Nanobody designs against human NHE-RF1

The nanobody covered a strand-rich face of a domain of human Na(+)/H(+) exchange regulatory cofactor NHE-RF1. This surface ran from a hydrophobic patch near the N-terminus to a polar turn on one side and a helix end on the other.

Target sequence: GMLPRLCCLEKGPNGYGFHLHGEKGKLGQYIRLVEPGSPAEKAGLLAGDRLVEVNGENVEKETHQQVVSRIRAALNAVRLLVVDPETSTTL

Starting nanobody: QVQLQESGGGLVQPGGSLRLSCAASGFTFSEALMSWVRQAPGEGREWVSFIPFISGRPYYADSVKGRFTIARDNVKNTLYLLMDSLKSDDTAVYYCAKQETRYSKPGEVYWGQGTQVTVSS

All structures and binding outcomes here were computational predictions, not measurements. Numbering is sequential along each chain and follows no antibody scheme.

At the start, binder L33, F50 and P52 covered the patch formed by target P4, L81 and V83. CDR2 also reached target E53 and N58, while CDR3 stretched from target L3 to A43.

1. The I54->S + T101->V design was predicted to bind about as well as the start. In CDR2, I54 had rested against target L6, G56 and R79, whereas serine only grazed that area. In CDR3, valine loosened the contact with target L6, while binder S104 gained a backbone hydrogen bond with target C8. Gains and losses may have cancelled, and neither change was kept.

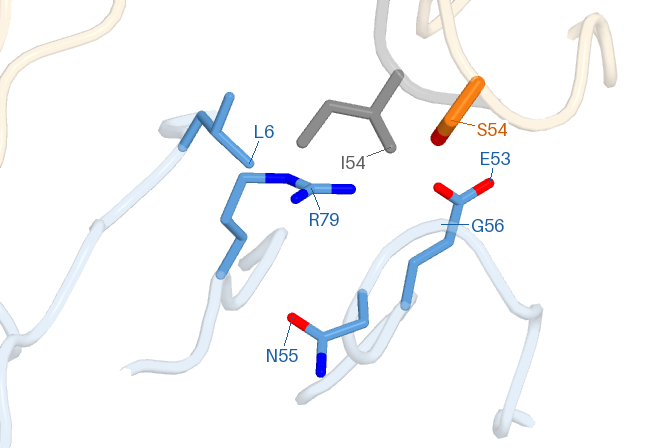
I54->S near target L6, G56 and R79, with the old side chain gray, the new one orange and target residues blue. Only one of the repeated predictions is pictured each time, with dashes for its possible hydrogen bonds; only those that persist from model to model count as bonds in the text.

2. With I54->L + P106->R, predicted engagement with the target intensified. Leucine still lay against target G56 and R79 but exchanged L6 for N55. In CDR3, P106 had lacked a steady contact, and arginine formed a backbone hydrogen bond with target K42. Binder Y103 and S104 also gained hydrogen bonds to target R79 and C8, respectively. Either change could have been responsible, and both were carried forward.

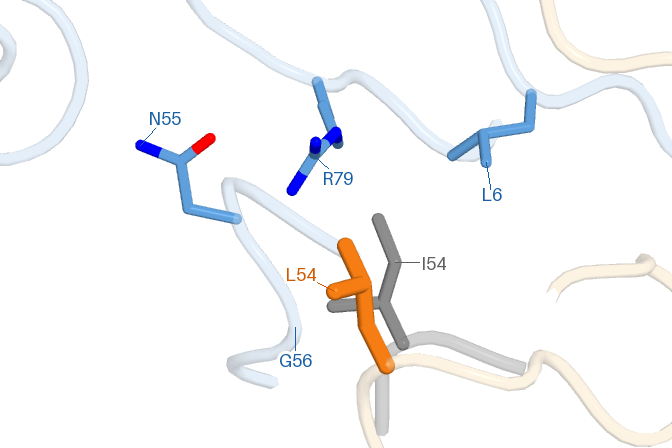
I54->L beside target L6, N55, G56 and R79.

3. Y59->P seemed to diminish predicted affinity sharply and was dropped. This CDR2 tyrosine had lain against target V52 and E53 and hydrogen-bonded to E53 and N58. The variant could not be placed reliably. Proline lacks both ring aromaticity and a hydroxyl, and may also have distorted the binder's strand.

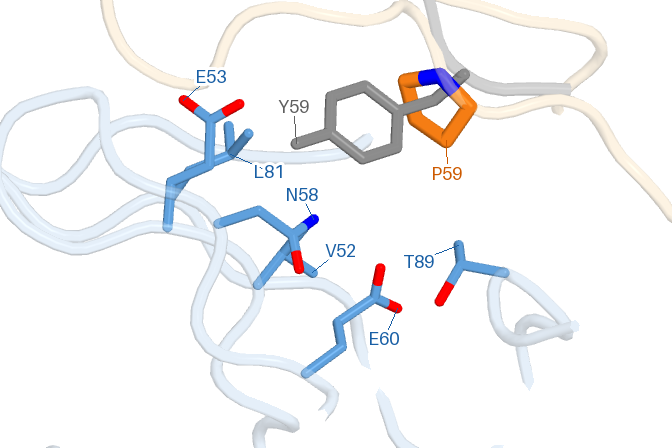
Y59->P laid onto the earlier pose, near target V52, E53 and N58.

4. The L54->F design was expected to bind far less tightly than the best design so far. Phenylalanine touched target L6, G56 and R79, as the original isoleucine had. Binder R57 gained a salt bridge with target E53, while binder S104 left target P39. These contacts did not explain so large a loss, and leucine stayed.

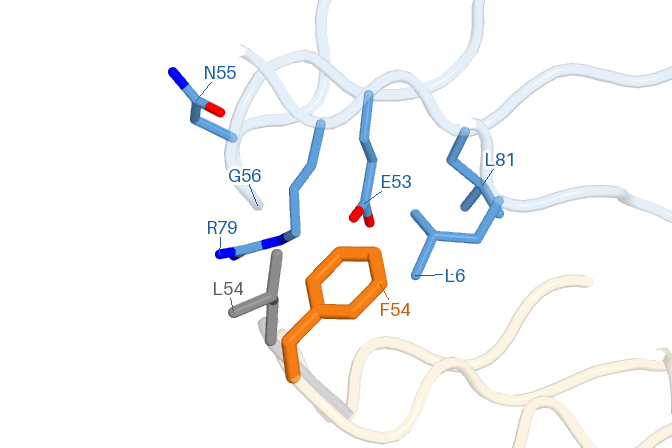
L54->F among target L6, N55, G56 and R79.

5. The prediction for F50->R was severely impaired binding, so it was discarded. F50, in CDR2, had covered target P4, L81 and V83, and no dependable arrangement emerged with arginine. Burying a charge against these nonpolar side chains was probably costly.

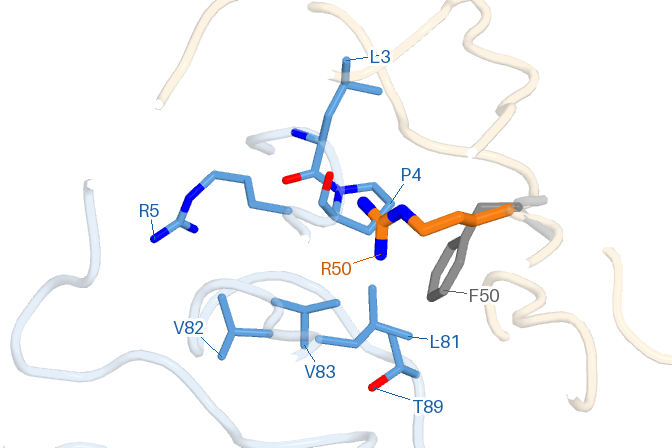
F50->R laid onto the earlier pose, facing target P4, L81 and V83.

6. Judged against the best design so far, F50->V + S55->N gave much weaker predicted binding and was not kept. Its position on the target was uncertain. Valine may have underfilled the patch beneath F50, or asparagine may have disrupted the hydrogen bond from CDR2 residue S55 to target E53.

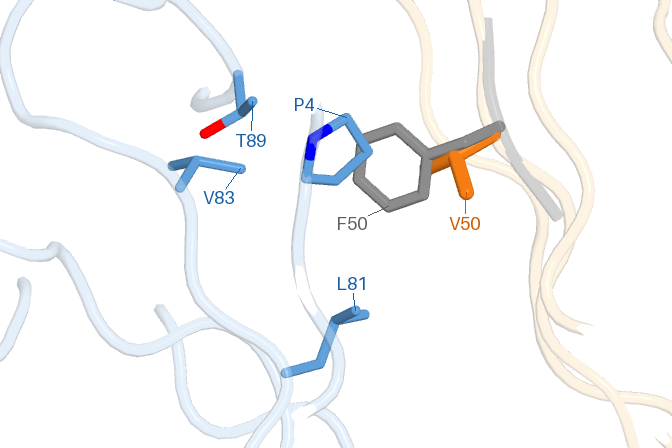
F50->V on the earlier pose, with target P4, L81 and V83.

7. The S104->P design was predicted to bind worse, and serine was retained. S104, in CDR3, had hydrogen-bonded to the backbone of target C8 and E10 and touched P39. Proline made no lasting contact, and binder Y103 lost its packing against target C8 and E10. Having neither a backbone NH nor a hydroxyl, proline was plausibly a poor partner for this strand edge.

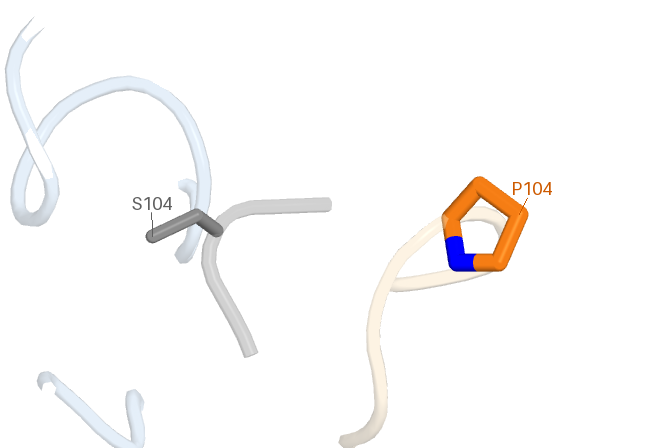
S104->P with the old binder laid onto the new pose and no target residue close enough to draw.

8. With Y59->Q + S104->P, modelled engagement faded steeply, and no convincing complex emerged. The pair, which was dropped, removed side chains that had bonded to target E53, N58 and E10. The loss exceeded that with proline alone, suggesting that glutamine's polar tip could not replace the tyrosine.

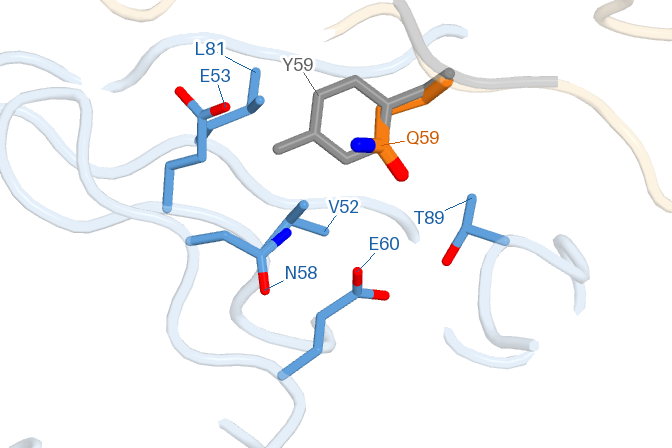
Y59->Q on the earlier pose, beside target V52, E53 and N58.

9. R102->G + V109->I seemed to leave predicted affinity intact, and neither CDR3 change was adopted. Glycine skimmed target C8 as arginine had, and isoleucine met target L3 as valine had. Binder Q99 and T101 added packing against target L6 without evident benefit. The arginine side chain apparently contributed little.

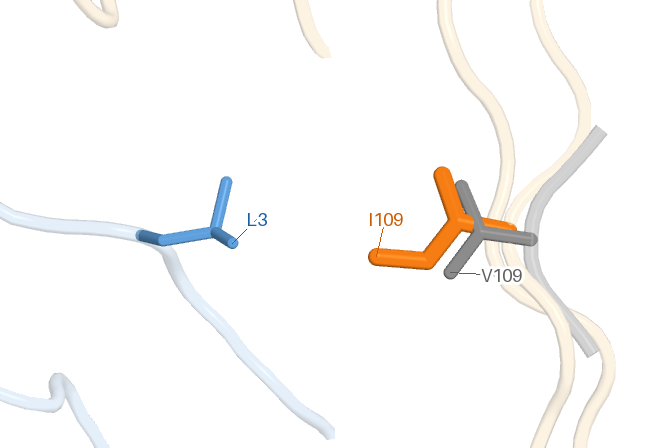
V109->I next to target L3.

10. The S55->L + T101->W design was expected to bind far less tightly and was set aside. Its contacts could not be assigned with confidence. Leucine could not supply serine's hydrogen bond to target E53, and tryptophan may have been too large where threonine had brushed target L6 and C8.

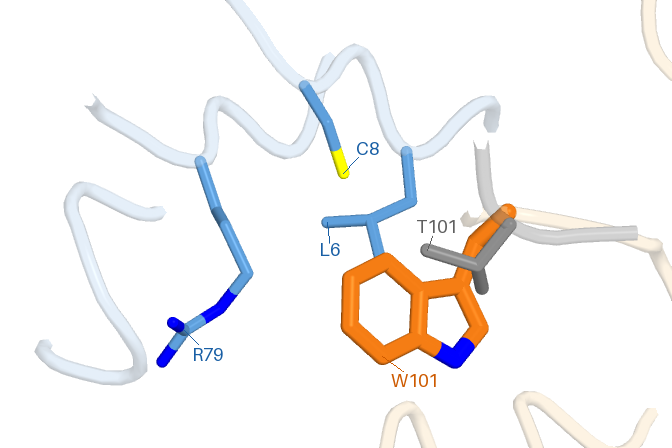
T101->W near target L6, C8 and R79.

11. For Q99->G + R102->V, the model predicted improved binding. Glycine gave up glutamine's contacts with target R5 and L6. Where R102 had only grazed target C8, valine formed backbone hydrogen bonds with L6 and C8 and leaned on A43. Binder E100 also bonded to the backbone of target L6. CDR3 appeared to have shifted to pair with the target's strand, a geometry that suits valine. Both changes were carried forward, their separate shares unknown.

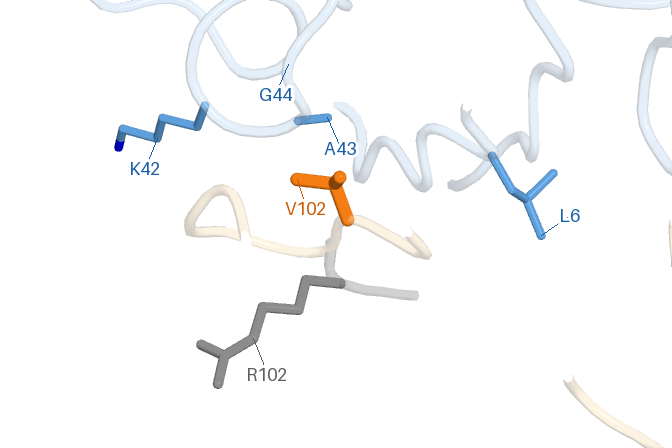
R102->V near target L6, K42 and A43, with the old binder laid onto the new pose.

12. Against the best design so far, F53->E + R57->K greatly diminished modelled binding and was rejected. In CDR2, the new glutamate traded phenylalanine's contact with target L6 for a salt bridge with target R79. Lysine scarcely reached target N58, where arginine had rested, and binder L54 also lost target L6. An exposed charge pair perhaps could not repay the lost hydrophobic cover.

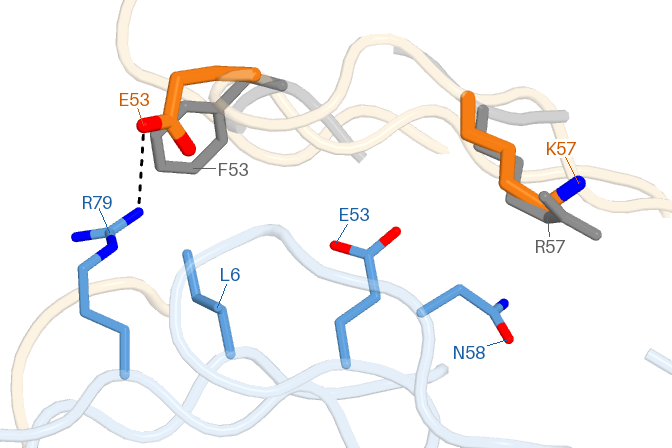
F53->E + R57->K with target L6, E53, N58 and R79.

13. The T101->V design was predicted to bind better and became the best design so far. Both side chains sat against target L6, but swapping a hydroxyl for a methyl plausibly suited that leucine better. Binder K105 gained a backbone hydrogen bond with target K42, while binder E100 and R106 met target R5 and G44, respectively. The same change had brought no gain in design 1, where it accompanied I54->S in a different CDR3.

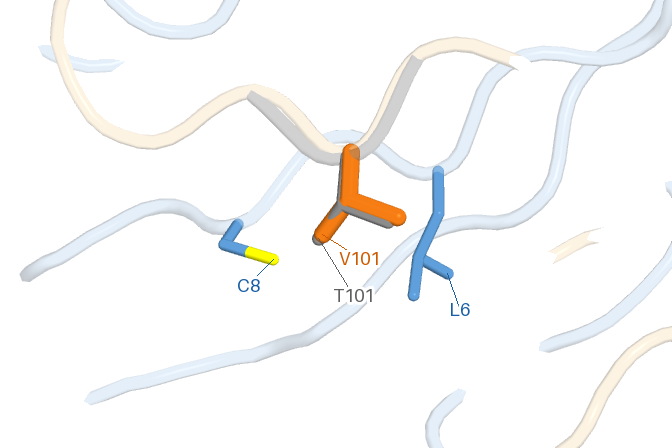
T101->V beside target L6 and C8.

14. With F50->S + R106->W, computed engagement fell a long way, and neither change was kept. No trustworthy placement was found. F50 had covered target P4 and V83, while R106 had touched target G44 near the like-charged R5. Any relief of that repulsion was evidently outweighed. Losing the F50 ring fitted earlier losses, though tryptophan may have contributed.

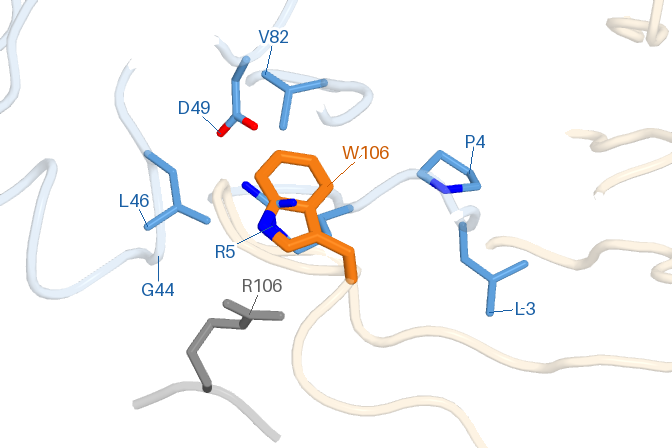
R106->W on the earlier pose, near target R5 and G44.

15. L33->K + Y59->L seemed to cut predicted affinity heavily, leaving no reliable pose, and was discarded. Lysine put a positive charge where CDR1 residue L33 had met target P4, L81 and the positive R5. Leucine could not reproduce tyrosine's hydrogen bonds to target E53 and N58. Either might have accounted for the loss.

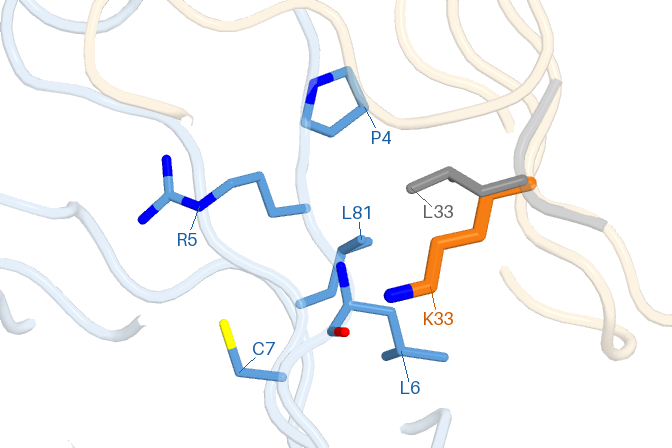
L33->K on the earlier pose, facing target P4, R5 and L81.

16. The V102->Y + K105->N design was predicted to bind much less tightly and was dropped. Both CDR3 positions kept their backbone bonds, tyrosine added contacts with target R5 and G44, and asparagine lay against target K42. Binder R106 lost target G44. Crowding by tyrosine was possible, but the contacts offered no clear explanation.

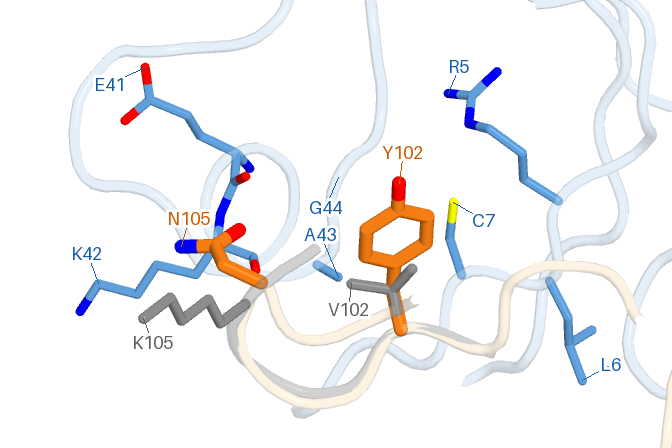
V102->Y + K105->N among target R5, L6, K42, A43 and G44.

17. The computed result for G99->Q + Y103->W was impaired binding, so neither CDR3 change stayed. Glutamine recovered its contacts with target R5 and L6. Tryptophan spread over target C8 to E10 and A77 to R79, where tyrosine had rested only on C8. However, binder L33, L54 and E100 lost packing against target P4, L6 and R5, respectively, which may have mattered more.

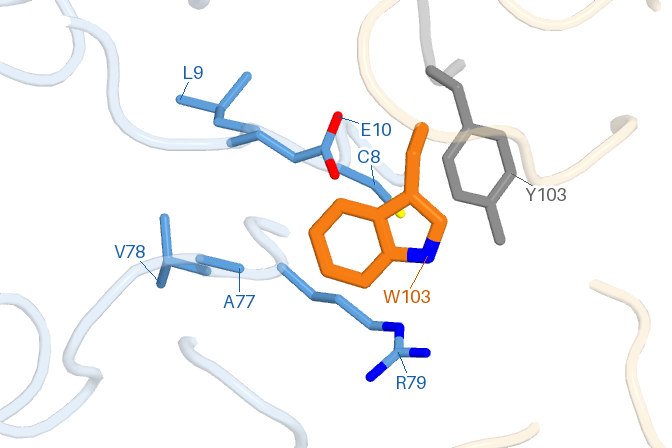
Y103->W with target C8, L9, E10, A77, V78 and R79.

Design 13 was the best overall. It carried I54->L + Q99->G + T101->V + R102->V + P106->R and was predicted to bind far better than the start, with a confidently modelled interface.

Final nanobody: QVQLQESGGGLVQPGGSLRLSCAASGFTFSEALMSWVRQAPGEGREWVSFIPFLSGRPYYADSVKGRFTIARDNVKNTLYLLMDSLKSDDTAVYYCAKGEVVYSKRGEVYWGQGTQVTVSS

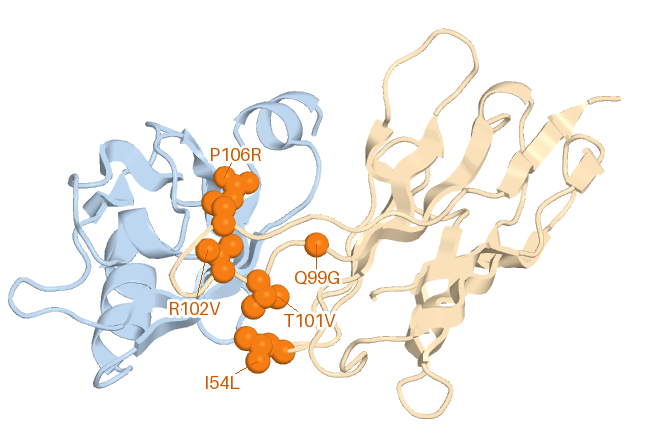
The final complex, with the target pale blue, the binder pale orange and side chains differing from the start as orange spheres.

The predictions favored hydrophobic cover over target P4, L6, L81 and V83, supplied by binder L33, F50, P52, F53 and L54. Beside it, they favored the hydroxyl-bearing binder residues S55 and Y59 facing target E53. Every design that replaced F50 or Y59 fared far worse, whereas binder L33, F53 and S55 were changed only in pairs.

In CDR3, they favored backbone pairing with target L6, C8 and K42, with glycine at binder position 99 and compact valines at 101 and 102. They disfavored proline at binder positions 59 and 104, phenylalanine at 54, and designs that put charge on the hydrophobic patch. Designs that added large aromatics to CDR3, always alongside another change, also lost predicted binding, even when the new ring touched more of the target.